Scientist: The site on the PhiH1 repressor-like protein from Halobacteria mixes acidic side chains with hydrophobic ones and a stretch of exposed loop. How does a nanobody cover the greasy parts while satisfying the polar groups around them?

The target sequence is: MKPVDDQILELMRDEGNLTPRAVDDFGVAVSDYAGDRFSVLRRYGLVERISRGLYRLTDDGRAYLDEELDAAELEPVE

The starting nanobody, numbered sequentially rather than by an antibody scheme, is: QVQLVETGGGLVQPGGSLRLSCTASGFTFEDYAMTWYRQAPGKQRELVAVIGYRGGRTNYTDSVRGRFTISRDNTKNMVYLQMNSLKPEDTAVYYCNVIGNDSWGQGTQVTVSS

Colleague: All structures and binding effects here are computational predictions, with no experimental measurements behind them. At the start, binder A33, V50 and N59 lie against target F26, while binder Y37 hydrogen-bonds to target D25. In CDR2, R57 forms salt bridges with target D14 and E15. In CDR3, I99 rests on target T19 and A22.

Scientist: Is the target predicted to be bound less tightly after Y53R and R57Y?

Colleague: Yes, less tightly. In CDR2, Y53 lies against target E15 and G16, and R57 adds contact with target L11 and F26 to its salt bridges. The variant has no reliable pose. Tyrosine cannot replace arginine's charge, which may matter, but either substitution could be responsible.

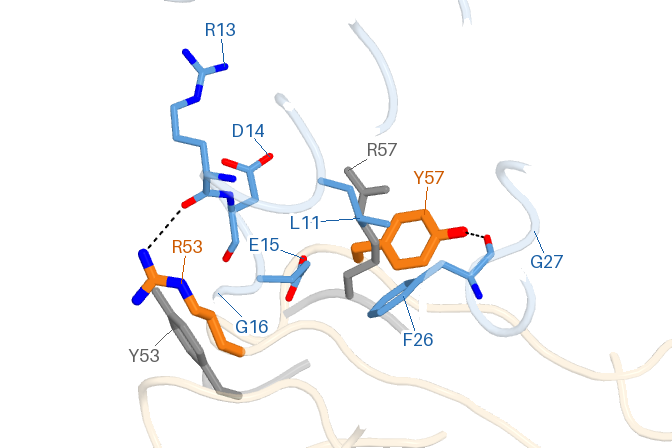
Y53R and R57Y near target L11, D14, E15, G16 and F26, with old side chains gray, new ones orange and target residues blue. Each close-up shows one of several predicted models, with close polar atoms joined by dashes; the text follows the consensus of the predictions, so the two can differ.

Scientist: Tighter or looser predicted binding after G52S?

Colleague: Looser. Binder G52 only grazes target E15 and F26, yet serine leaves the complex without a dependable pose. CDR2 may need the space or backbone freedom that glycine provides.

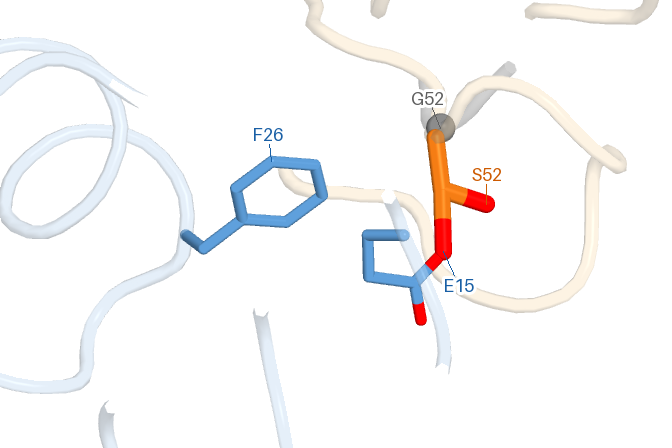
G52S beside target E15 and F26.

Scientist: What is the expected affinity change with Y53W, R54K and G100S?

Colleague: None to speak of. W53 keeps tyrosine's packing and adds hydrogen bonds to the backbone of target D14 and E15. However, K54 loses arginine's hydrogen bond to the D14 backbone, and binder R57 loses its E15 salt bridge. S100, like glycine, just brushes target T19. Gains and losses may cancel, and the starting design stays.

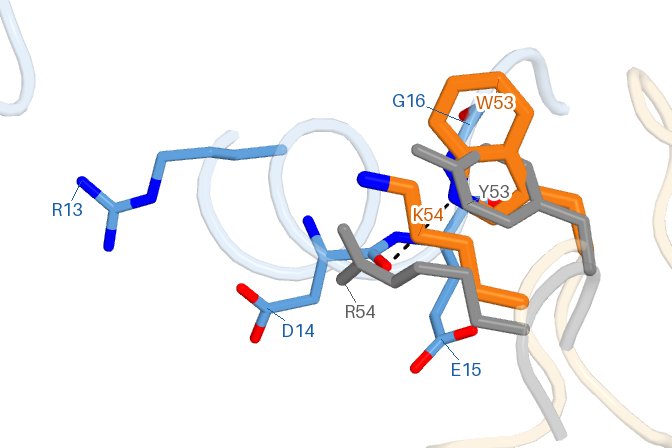
Y53W and R54K near target D14, E15 and G16.

Scientist: Should the target be held less tightly after I51V, R57V and D102T?

Colleague: Yes, less tightly, by prediction. Binder I51 has little contact with target F26, but the other substitutions remove charged partners: R57 for target D14 and E15, and D102 for target R52. Losing those pairs is a plausible cause, though with three changes and no trustworthy pose, it remains a guess.

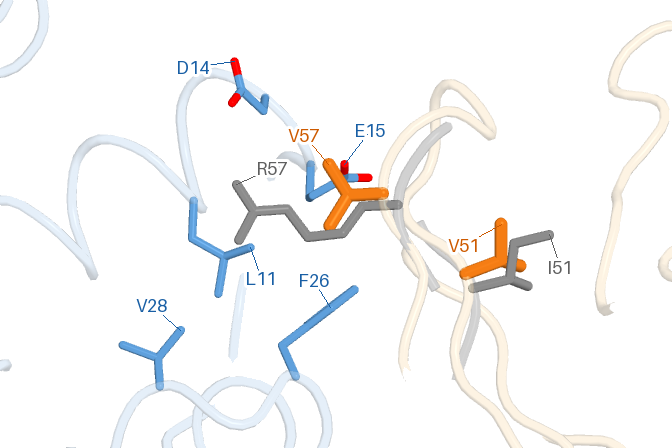
I51V and R57V near target L11, D14, E15 and F26.

Scientist: Does modelled binding tighten or loosen with A33P, R54G and I99V?

Colleague: It tightens greatly, making this the best design so far. In CDR1, P33 keeps alanine's contact with target F26 and adds G16. V99 reaches target L18 as well as T19 and A22. G54 gives up arginine's bond to the target D14 backbone and uses its own backbone to bond to E15. Binder D31 also gains a backbone-to-backbone hydrogen bond with target N17.

Both R57 salt bridges disappear, so close fit and backbone bonding seem able to outweigh them. No single substitution can take the credit.

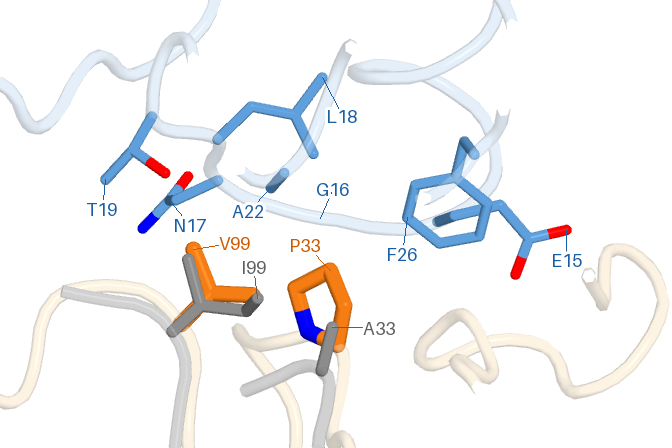
A33P and I99V near target G16, L18, T19, A22 and F26.

Scientist: Building on that, what affinity change is expected from E30D and T35K?

Colleague: An increase, and both are carried forward. Binder T35 scarcely reaches target D25, whereas the longer, positive lysine forms a salt bridge with it. Binder G56 also gains a backbone hydrogen bond to target E15. Position 30 has no steady contact either way, so lysine is the likelier contributor, though it isn't tested alone.

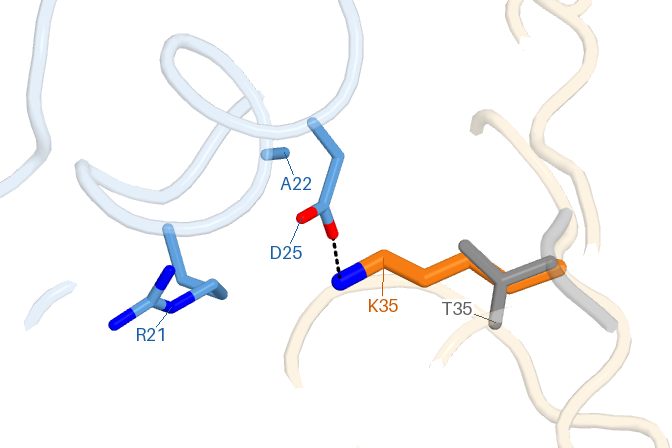
T35K near target R21, A22 and D25.

Scientist: Is the target predicted to be bound less tightly after G100I?

Colleague: Yes, far less tightly. Binder G100 only skims target T19 and L54. Isoleucine settles against that leucine, and binder P33 picks up target L18, but V99 loses both L18 and T19. The added bulk seems to buy one hydrophobic contact by displacing its neighbour in CDR3.

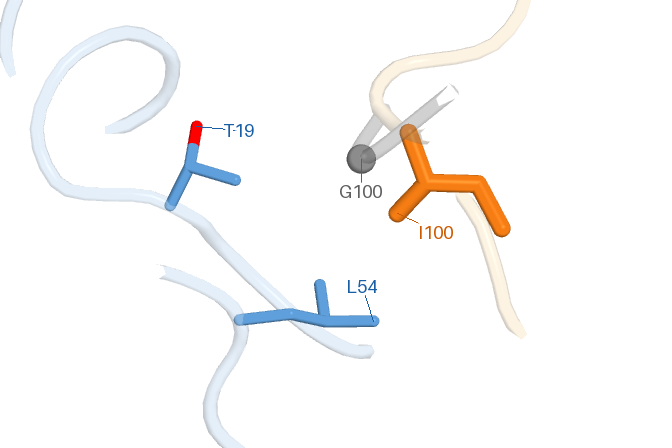
G100I beside target T19 and L54.

Scientist: Tighter or looser after K35R, according to the predictions?

Colleague: Looser. Both binder side chains form a salt bridge with target D25, so the contacts don't explain the difference. Arginine's broad, flat tip may fit less comfortably than lysine's compact one. K35 stays.

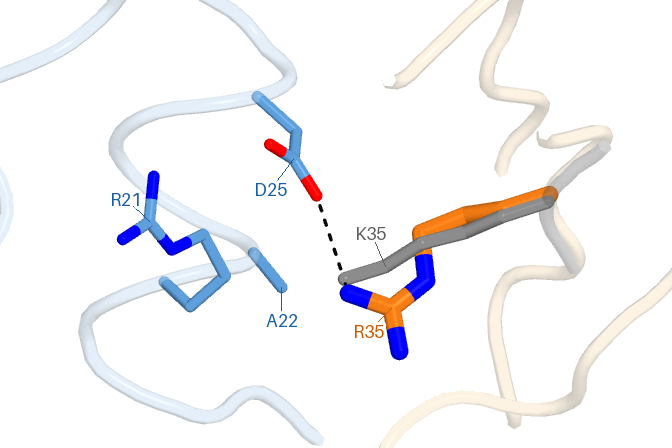
K35R near target R21, A22 and D25.

Scientist: What is the expected affinity change for Y32M with P33Q?

Colleague: A large decrease. In CDR1, Y32 hydrogen-bonds to target N17 and lies against N17 and L54, while P33 covers target G16 and F26. The variant has no credible pose. Methionine lacks tyrosine's ring and hydroxyl, and glutamine replaces a compact, rigid residue with a flexible, polar one. Either loss could matter.

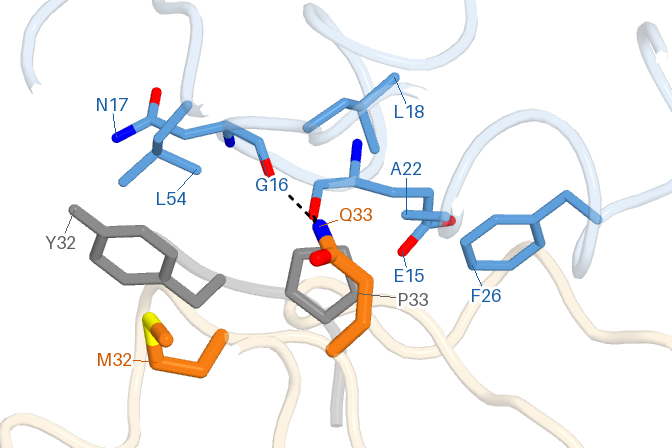
Y32M and P33Q near target G16, N17, F26 and L54.

Scientist: Do the predictions show a weaker hold after D31S, Y32R and K35R?

Colleague: Yes, much weaker, and the pose becomes uncertain. Binder D31 bonds to target N17 through its backbone, which serine could in principle preserve. Y32R swaps the aromatic ring beside target N17 and L54 for a charge, and K35R, facing target D25, is already unfavorable alone. Losing tyrosine may add to the damage, but its share can't be separated.

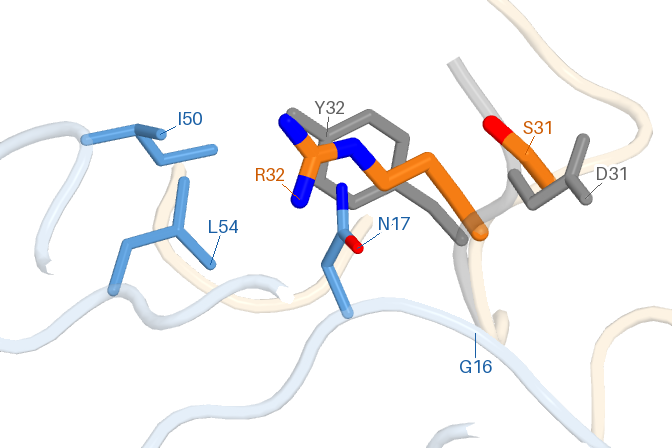
D31S and Y32R laid onto the earlier design's pose, near target G16, N17, I50 and L54.

Scientist: Tighter or looser computed binding after Y53A?

Colleague: Tighter, so this becomes the best design so far. Like tyrosine, binder A53 rests against target E15 and hydrogen-bonds to it through the backbone, including a backbone-to-backbone bond. The unchanged contacts don't explain the gain. They do suggest the ring is dispensable, and removing it may let CDR2 sit more easily around the glutamate.

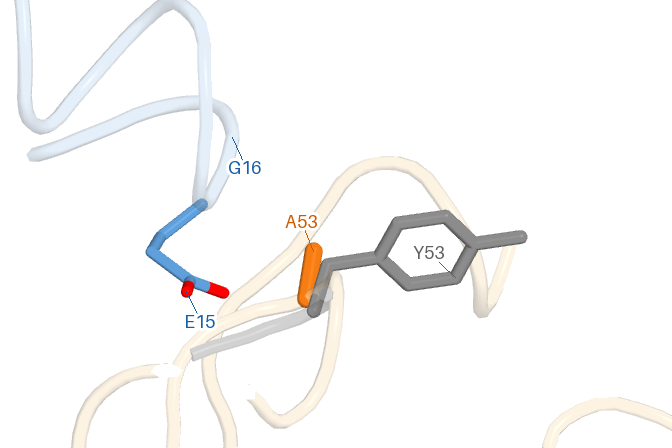
Y53A beside target E15 and G16.

Scientist: How is affinity expected to change with G52R and G100V?

Colleague: It falls sharply, with no reliable pose. Binder G52 lies close to target E15 and F26, and G100 close to target T19 and L54, each touching only lightly. Serine at 52 and isoleucine at 100 are each unfavorable alone, so crowding or backbone strain at either position is plausible. Sparse contact doesn't necessarily mean spare room.

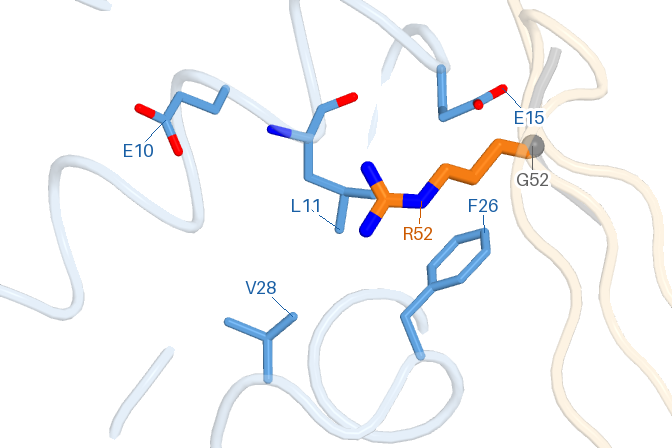
G52R laid onto the earlier design's pose, near target L11, E15, F26 and V28.

Scientist: Is the target predicted to be bound less tightly after P33R?

Colleague: Yes, far less tightly. Binder P33 sits against the ring of target F26, and arginine yields no convincing pose. Despite the acids nearby, this spot appears to suit a small nonpolar residue, consistent with alanine and proline both fitting and the glutamine-containing design faring poorly.

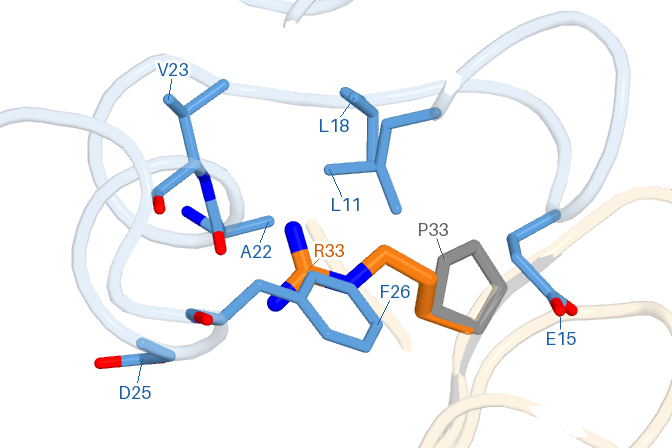
P33R laid onto the earlier design's pose, near target L18, A22, D25 and F26.

Scientist: Does A53K give tighter or looser binding in the predictions?

Colleague: Looser. Lysine keeps alanine's packing and backbone-to-backbone bond with target E15 and adds contact with G16, while binder R57 regains its E15 salt bridge. But binder G54 and G55 lose their backbone hydrogen bonds to E15, and Y32 loses its bond to target N17. The longer side chain seems to shift the loop, at a cost the salt bridge doesn't repay.

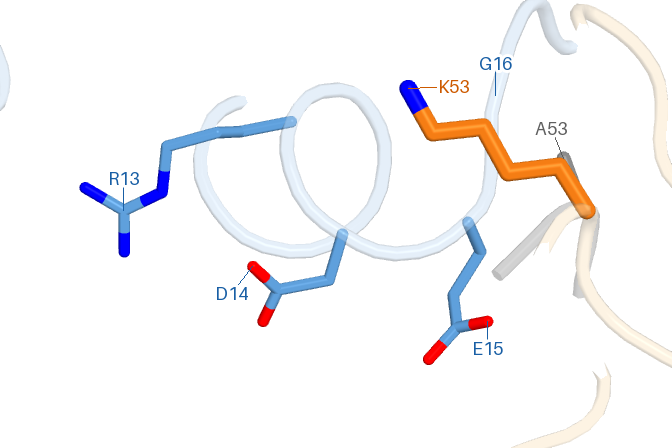
A53K near target D14, E15 and G16.

Scientist: What is the expected affinity change for A53L?

Colleague: A large decrease. Leucine touches target E15 and G16, binder P33 gains target L18, and R57 recovers both salt bridges. Yet position 53 loses its backbone-to-backbone bond, and binder G54, G55 and G56 all lose their hydrogen bonds to E15. Backbone NH groups can cradle a carboxylate, and disrupting such an arrangement would explain why the added contacts don't compensate.

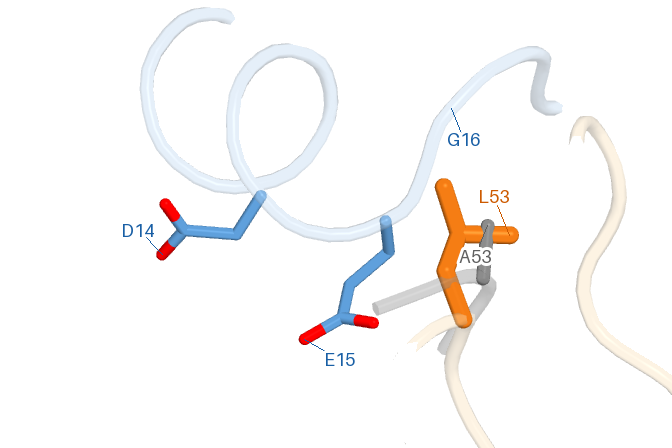
A53L near target D14, E15 and G16.

Scientist: Will the modelled hold on the target weaken with A53K and R57S together?

Colleague: Yes, it weakens. K53 spreads onto target D14 and G16. S57 keeps arginine's backbone bond to target E15 and its packing on E15 and F26, adding another hydrogen bond to E15 but losing L11. Binder P33 also gains contact with E15. As with A53K alone, the bonds from G54 and G55 to E15, and from Y32 to target N17, disappear. Serine doesn't appear to repair that disruption.

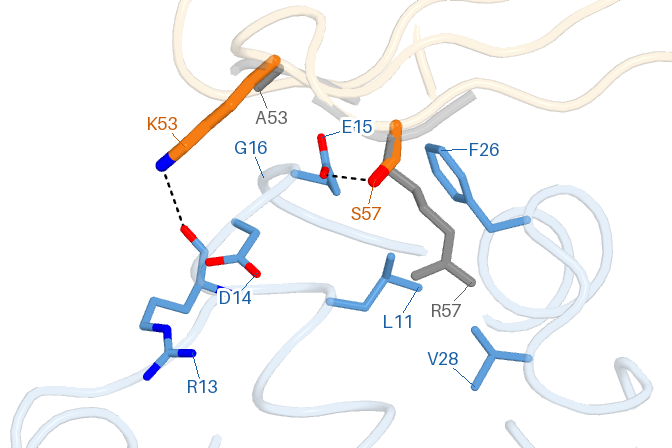
A53K and R57S near target L11, D14, E15, G16 and F26.

Scientist: Which design is best overall?

Colleague: The one carrying E30D, A33P, T35K, Y53A, R54G and I99V. Its modelled interface is confident, and it is predicted to bind far more tightly than the start.

Its sequence is: QVQLVETGGGLVQPGGSLRLSCTASGFTFDDYPMKWYRQAPGKQRELVAVIGAGGGRTNYTDSVRGRFTISRDNTKNMVYLQMNSLKPEDTAVYYCNVVGNDSWGQGTQVTVSS

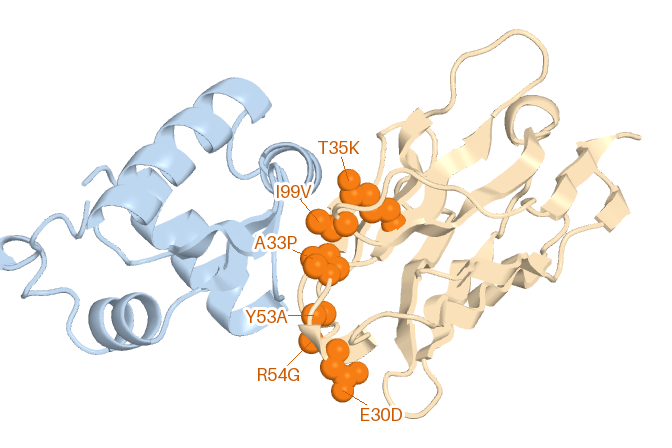
The whole final complex, with the target pale blue, the binder pale orange and side chains that differ from the start as orange spheres.

Scientist: So what does this target want from a binder?

Colleague: The predictions favor a CDR2 that holds target E15 with backbone hydrogen bonds from positions 53 to 57, with alanine at 53 followed by glycines. Around target F26, they favor compact P33 and V50, alongside N59 and R57, which also reaches target L11. Target D25 suits lysine at binder position 35 better than arginine. Binder Y32 and the D31 backbone engage target N17, while the small hydrophobic V99 covers target L18, T19 and A22.

The predictions disfavor replacing binder G52, putting branched bulk at 100, or placing long side chains at 33 or 53. Above all, they argue against gaining salt bridges or packing at the expense of the backbone bonds around target E15.